# A nanobody against a Polaribacter PLAT domain protein

Our target is a PLAT domain-containing protein from Polaribacter, and the sequence here may be just one domain of it. The site is mostly loops and strands, with a little helix at its edge.

The target sequence: MKLKIIFLVSLLAFLGCSETTETTLELCNECVIIDNNLYNKTATTGYNISNAVLNGDLLTVNIAASGCDGNSWSATLVDANLILESNPTQRNIKINFVNKEACLAVWSKDFTFNISHLKESNTTILLNLYGWDSQIQY

Our starting binder, a nanobody of 115 residues: QVQLQESGGGLVQAGGSLRLSCAVSGIDFSSSWMYWYRQAPGKQRELVAIILSNGRPAYADSAKGRFTISRDNTKNTVYLQMDNLKPEDTAVYYCNAVRRKYDYWGQGTQVTVSS

Predicted structure:
């Protein structure tokens, strides 16, 4: 009889782990965070990058995902805090995307990030946006 | 199915060299960005080097001047030449392939550098 109770507890543990470990960290929308640990923990599933355009210090990224209208979406640009050695030097960036909408329609939305803090000199750098297929010259 | 298979790891004395390989199948390798990461026991996984689809490489500070990333698109293989190895280079080394909608990871290969 105790083995059957252990099996039931195992099933409940699966459901409990799914519920108790699901904490979405709400970060600032359209901000830039330089944090290696956050970069490494940031998932890249659940959205696609449709476009990325830099104008001055403003990087605009078009994000496509399933949702209801995209109005509650939040996106943070996360930099890995690594200056990659090359000529020009390179930096790795990634989108932390928060989507709590449960509908299945596909939407897209622009998010604009001020990336001025990624550059400490007037020297050109290259940005590697994870999930995008072109480097961004800044 | 997509497979990334690392090889070339092993035990080497400090100051020695190893060449890691990562053979890739099941994707269009020539369009992928290729990464080498490493993870020492009890530490976070860290980037070592990247090589883009156009062949442009970049290196973390820990790898600069000692490691060289390269790719051979005819063999669907990315390499990491590691020279002047140090005990702090001891880690599991992972190959990672990234495309617009995908990222894929290998199982890793152990590199151990004895003092």
């Amino acid at each position: 009889m105790k083995l059957k109770i252990i099996f039931l507890v195992s099933l409940l543990a699966f459901l409990g782990c799914s519920e108790t470990t699901e904490t979405t960290l709400e970060l600032c929308n359209e901000c830039v965070i330089i944090d290696n640990n956050l970069y490494n923990k940031t998932a890249t599933t659940g959205y696609n990058i449709s476009n990325a355009v830099l104008n001055g210090d403003l990087l605009t990224v078009n994000i496509a995902a399933s949702g209801c209208d995209g109005n509650s979406w939040s996106a943070t640009l996360v930099d890995a805090n690594l200056i990659l050695e090359s000529n020009p030097t390179q930096r790795n960036i990634k989108i932390n995307f928060v989507n709590k909408e449960a509908c299945l329609a596909v939407w897209s939305k622009d998010f604009t990030f001020n990336i001025s803090h990624l550059k400490e000199s007037n020297t050109t750098i290259l940005l590697n946006l994870y999930g995008w297929d072109s480097q961004i010259q800044y | 199915q997509v497979q990334l298979q690392e090889s070339g790891g092993g035990l080497v004395q400090a100051g020695g060299s190893l060449r890691l390989s990562c053979a890739v199948s099941g994707i269009d390798f020539s369009s992928s960005w290729m990464y080498w990461y490493r993870q020492a026991p009890g530490k976070q996984r860290e980037l070592v080097a990247i090589i883009l689809s156009n062949g442009r490489p970049a290196y973390a500070d820990s790898a600069k001047g000692r490691f060289t990333i390269s790719r051979d698109n005819t063999k669907n293989t990315v390499y990491l030449q590691m020279d002047n190895l140090k005990p702090e280079d001891t880690a599991v080394y992972y190959c990672n392939a990234v495309r617009r909608k995908y990222d894929y990871w290998g199982q890793g290969t152990q590199v151990t550098v004895s003092s």

Numbering runs sequentially along each chain and follows no antibody scheme. Every structure and outcome you will meet is a prediction, and none comes from an experiment. A script chooses the changes, and we compare each variant with the template, the best design up to that point.

## The binder's CDR2 and CDR3 loops

We begin with Ile50 to Met and Arg56 to Val in CDR2, together with Arg100 to Lys in CDR3. After these changes, the binder is predicted to hold the target more loosely than the template does. Neither design settles into a reliable pose, so we have no contacts to explain this and cannot blame any one change. We keep the starting sequence.

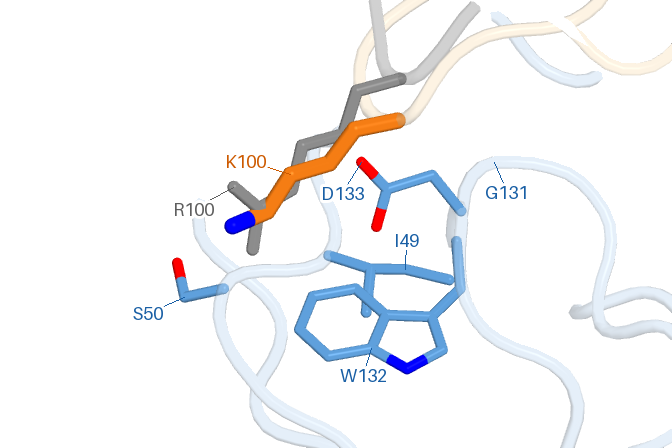
Arg100 to Lys near the target's Ile49, Trp132 and Asp133, with the old side chain gray, the new one orange and target residues blue. Here and below, any dashes link polar atoms that lie close in one sampled model; the text follows the consensus of the predictions, so the two can differ.

Next comes Lys101 to Pro, in CDR3. The prediction is impaired binding. Proline removes a positive charge and restricts the backbone, but the pose is still uncertain, so the cause stays open. The template stands.

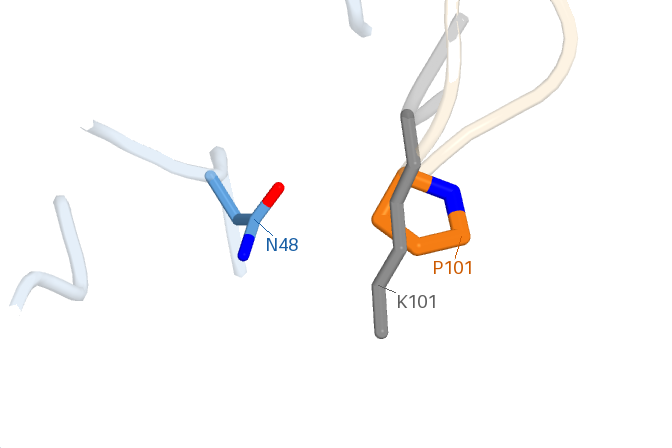
Lys101 to Pro beside the target's Asn48.

Now take Pro57 to Ala, in CDR2. With this change, the modelled interaction is reinforced. A credible pose appears, with Ala57 brushing the target's Glu85, Ser86 and Gln90. Such light contact explains little, so I suspect that removing the proline ring lets the backbone fit the target. This variant becomes the template.

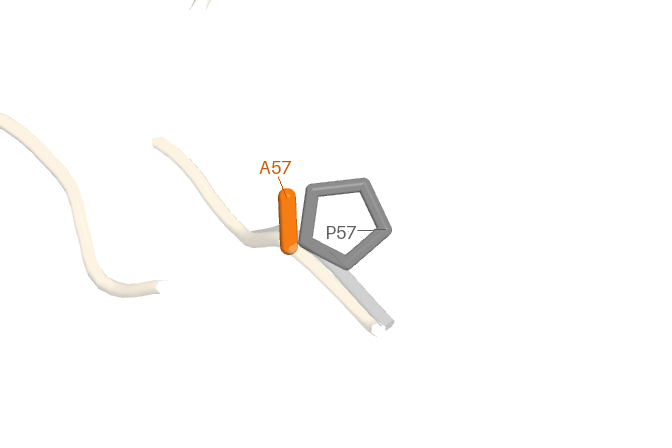
Pro57 to Ala, with no target residue close enough to be drawn.

The next variant combines Leu52 to Pro in CDR2 with Lys101 to Pro and Asp103 to Glu in CDR3. The binder is expected to grip more tightly than the template does. Pro52 rests against the target's Gln135, as leucine did, while Pro101 touches the target's Asn48 more lightly than lysine did. Glu103 keeps the packing and hydrogen bond with the target's Tyr130 but gives up the bond to Thr44.

Nearby, the binder's Asn54 and the backbone of its Arg56 gain hydrogen bonds to the target's Gln135 and Gln90, respectively. We cannot divide the credit, and Pro101 was unfavorable alone in the starting sequence. All three changes go forward.

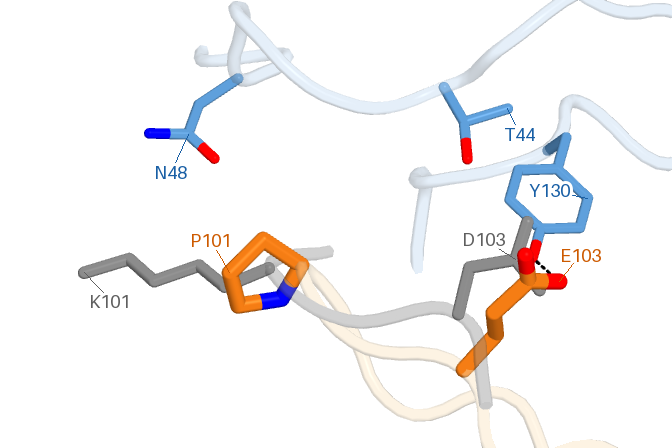
Asp103 to Glu and Lys101 to Pro, with the target's Thr44, Asn48 and Tyr130.

## The target's loop from Tyr130 to Asp133

Consider the binder's Arg100 to Gly, in CDR3. Here the model reports greatly improved binding. Arginine had a salt bridge with the target's Asp133, a hydrogen bond to the backbone of Ile49, and packing along Gly131 to Asp133. Glycine only grazes Gly131 and Asp133, so the contacts do not explain the gain. Perhaps the long side chain was costly to accommodate, or glycine lets the loop turn more comfortably. Gly100 joins the template.

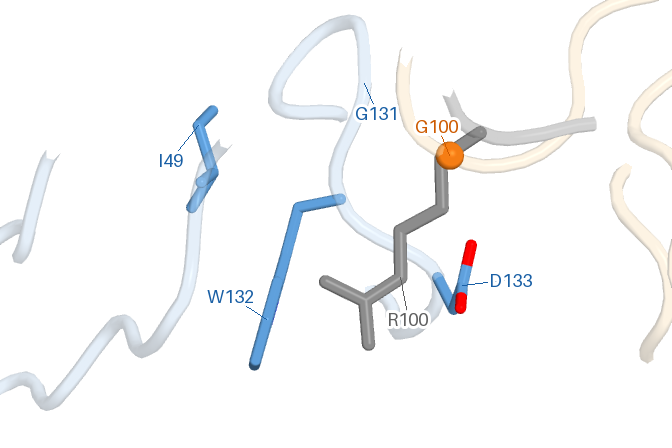
Arg100 to Gly, with the target's Ile49, Gly131, Trp132 and Asp133.

In CDR1, we try Tyr35 to Val. The computed interaction is undermined. Tyrosine just reaches the target's Tyr130, whereas valine makes no lasting contact. The binder's Trp33 also trades the target's Ser134 and Gln135 for Leu129, and its Leu47 loses the target's Leu82. A new salt bridge from the binder's Arg99 to the target's Asp133 apparently does not compensate. The aromatic ring may help seat this whole face, and we keep it.

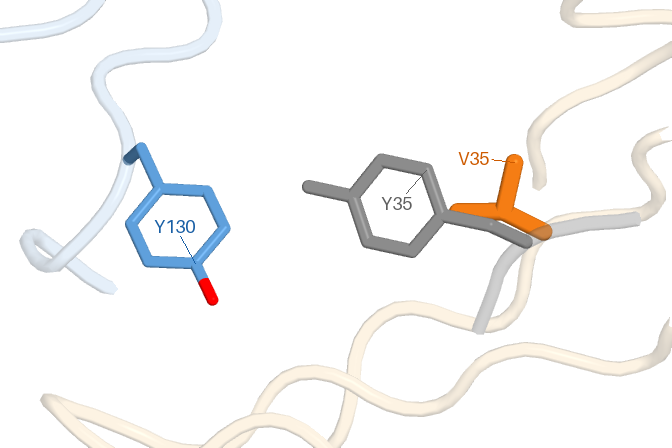
Tyr35 to Val, with the target's Tyr130.

## The surfaces around the target's Gln90 and Asn48

Back in CDR2, we have Ala58 to Val. After this change, the binder is predicted to hold on far more loosely than the template does. Alanine's methyl group nestles against the target's Leu84 and Gln90, and with valine the pose becomes unreliable. A branched side chain probably does not fit there. Ala58 stays.

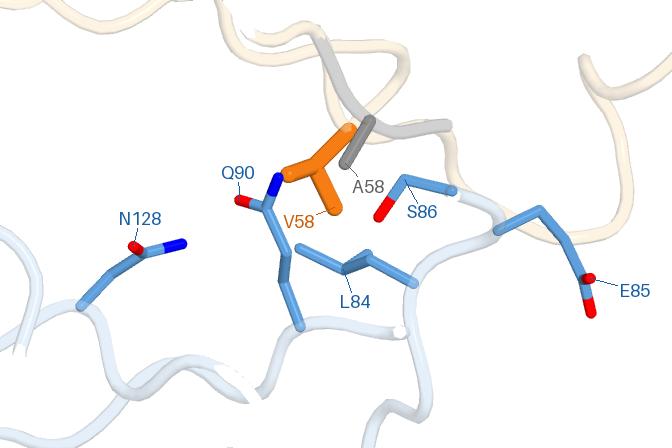
Ala58 to Val, laid onto the earlier design's pose, with the target's Leu84, Glu85 and Gln90.

In CDR3, we turn to Pro101 to Gly. The prediction is severely impaired binding. Proline lies against the target's Asn48, while glycine loses that contact and only skims Gly131. Consecutive glycines at 100 and 101 may also leave the loop too flexible. We retain proline.

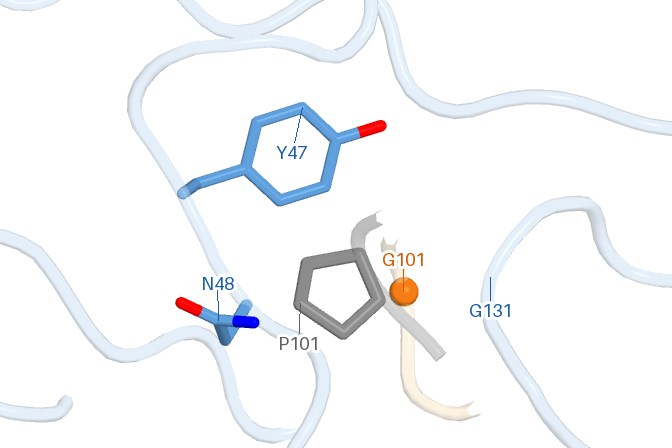
Pro101 to Gly, with the target's Tyr47, Asn48 and Gly131.

What about Ile50 to Leu, in CDR2? The modelled interaction is essentially undisturbed. Both side chains lightly touch the target's Leu84, Gln90, Asn92 and Asn128. They share a size and a nonpolar character, which seem to matter more than where they branch. The template keeps isoleucine.

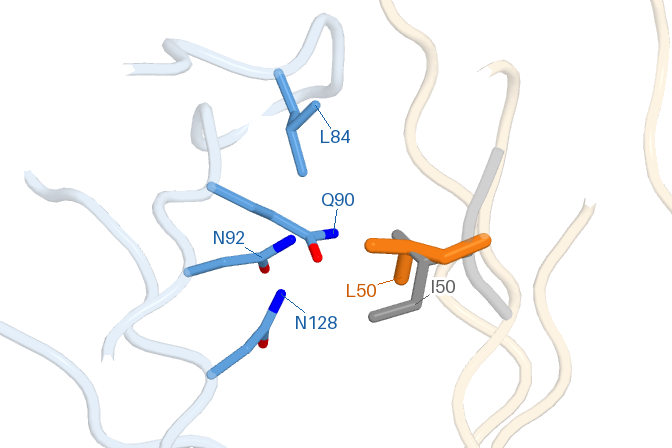
Ile50 to Leu, with the target's Leu84, Gln90, Asn92 and Asn128.

We return to CDR3 for Pro101 to Gln. The binder is expected to hold on about as tightly as the template does. Glutamine preserves the contact with the target's Asn48, leans on Tyr47, and hydrogen-bonds to the backbone of Thr44 and Tyr47, all for no net gain. So proline's rigidity is not essential, and I would infer that glycine suffers for lacking a side chain to meet Asn48. Pro101 remains.

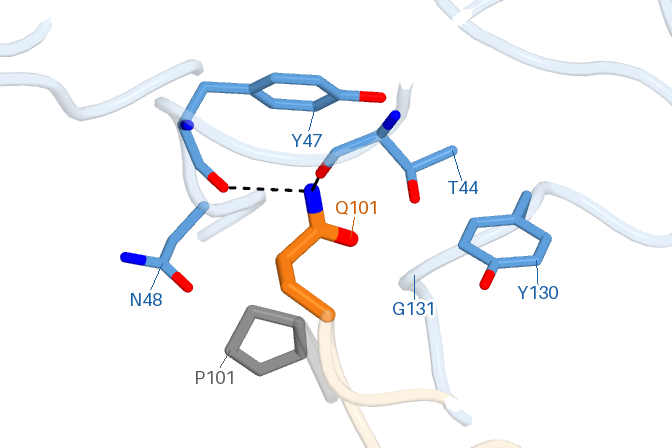
Pro101 to Gln, with the target's Thr44, Tyr47 and Asn48.

Then comes Arg56 to Leu, in CDR2. The model gives practically unaltered binding. Either residue hydrogen-bonds to the target's Gln90 through its own backbone, which plausibly explains why the charge is dispensable. We leave arginine in place.

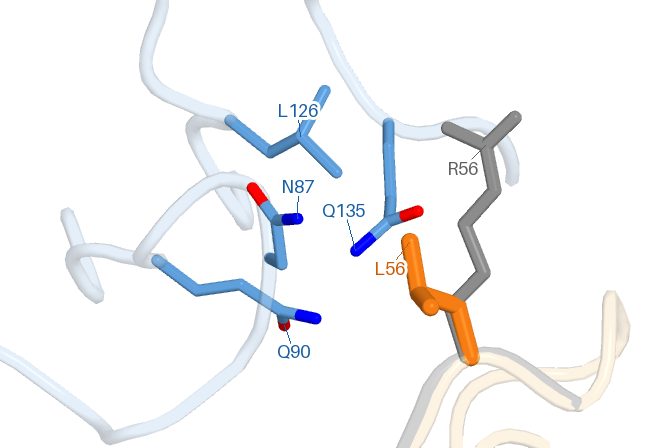
Arg56 to Leu, with the target's Gln90, Leu126 and Gln135.

## Around the target's Tyr130, Gln135 and Gln90

Take the binder's Glu103 to Tyr, in CDR3. The computed interaction is badly undermined. Tyrosine still lies against the target's Tyr130, but glutamate's hydrogen bond is gone. Aspartate made that bond too, suggesting that a carboxylate suits the target's hydroxyl better than another ring does. Glu103 stays.

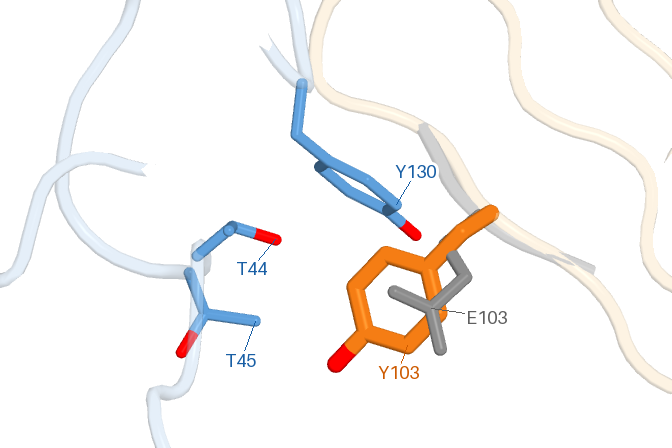
Glu103 to Tyr, with the target's Thr44, Thr45 and Tyr130.

Now we try Pro52 to Leu, restoring the original CDR2 residue. The binder is predicted to grip far more loosely than the template does. Proline sits lightly against the target's Gln90 and Gln135, and with leucine no dependable pose emerges. Yet leucine did contact Gln135 in an earlier template. Proline's value may therefore lie in shaping the loop for the present sequence, and we keep it.

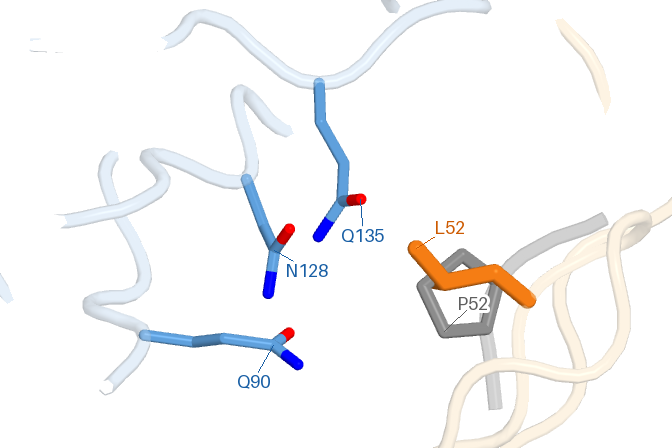
Pro52 to Leu, with the target's Gln90, Asn128 and Gln135.

At the base of CDR3, we have Asn96 to His. The prediction is improved binding. Asparagine only grazes the target's Tyr130, whereas histidine hydrogen-bonds to it, probably because its ring nitrogens reach a little farther. His96 enters the template.

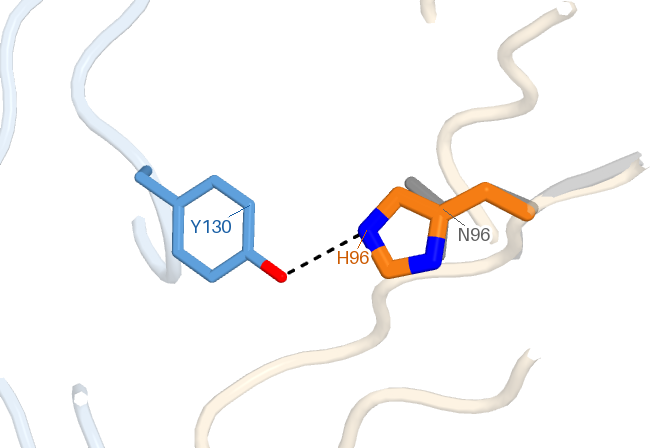
Asn96 to His, with the target's Tyr130.

In CDR2, consider Ala58 to Ser. The modelled interaction is sharply undermined. Serine keeps alanine's contacts with the target's Leu84 and Gln90 and adds a hydrogen bond to Gln90. The backbone of the binder's Gly100 also gains one to the target's Asp133. These contacts do not account for the loss, although burying a hydroxyl beside leucine may be costly. Taken with valine, this suggests a spot that needs something both tiny and nonpolar. We keep alanine.

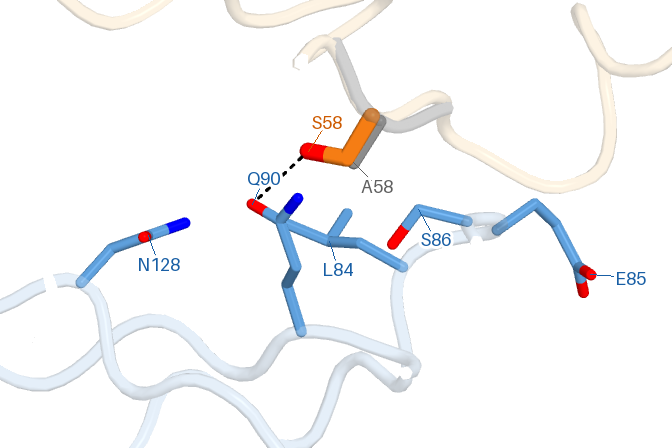
Ala58 to Ser, with the target's Leu84, Ser86 and Gln90.

Also in CDR2 is Ile50 to His. After this change, the binder is expected to hold on far more loosely than the template does. Isoleucine rests against the target's Asn128, while histidine leaves the pose uncertain. Since leucine was tolerated, the likely trouble is a rigid, polar ring in a space suited to an aliphatic chain. Ile50 stays.

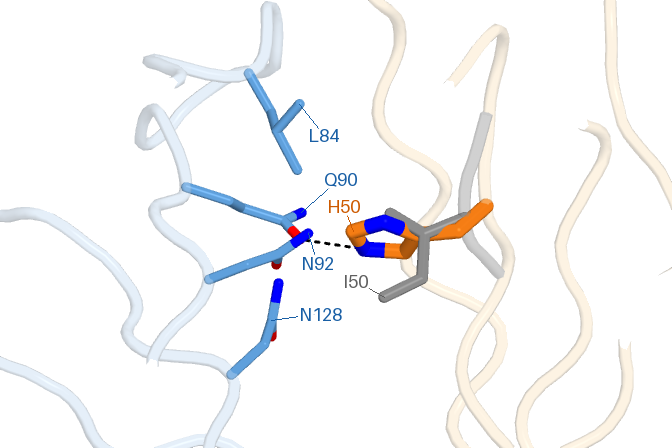
Ile50 to His, with the target's Leu84, Gln90, Asn92 and Asn128.

## The interface as a whole

Our best design carries Leu52 to Pro, Pro57 to Ala, Asn96 to His, Arg100 to Gly, Lys101 to Pro and Asp103 to Glu. It is predicted to bind far better than the start, with a confidently modelled interface.

Its sequence: QVQLQESGGGLVQAGGSLRLSCAVSGIDFSSSWMYWYRQAPGKQRELVAIIPSNGRAAYADSAKGRFTISRDNTKNTVYLQMDNLKPEDTAVYYCHAVRGPYEYWGQGTQVTVSS

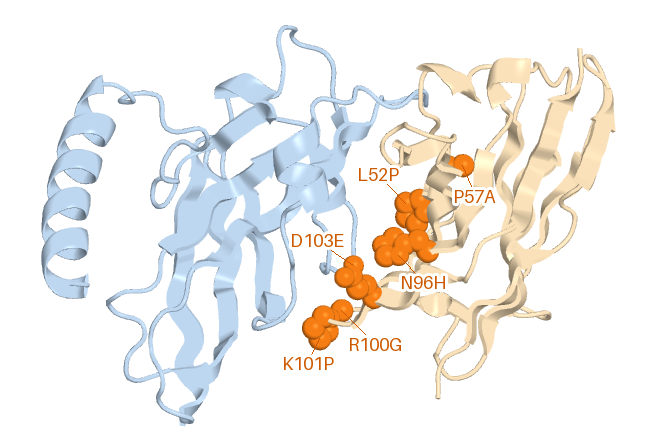
The final complex, with the target pale blue, the binder pale orange and the side chains that differ from the start as orange spheres.

So what does this target want? The predictions favor surrounding its Tyr130 with the binder's Tyr35 and Val98 for packing, and His96 and an acidic residue at 103 for hydrogen bonds. Elsewhere in CDR3, they favor glycine at 100 and a side chain at 101, proline or glutamine, that meets the target's Asn48.

In CDR2, they favor isoleucine or leucine at 50, proline at 52, and alanine at both 57 and 58. Position 56 bonds to the target's Gln90 through its backbone and accepts arginine or leucine.

Some contacts come from residues we never changed. The binder's Trp33 spans the target's Asn128 and Asp133 to Gln135, and its Leu47 covers the target's Leu82 and Leu84. Its Asn54 hydrogen-bonds to the target's Gln135, and its Tyr59 pairs backbone to backbone with the target's Glu85.

The predictions disfavor valine at 35, histidine at 50, a return to leucine at 52, proline at 57, valine or serine at 58, arginine at 100, glycine at 101 and tyrosine at 103. At this site, an extra hydrogen bond or salt bridge appears to help only when the residue making it also fits.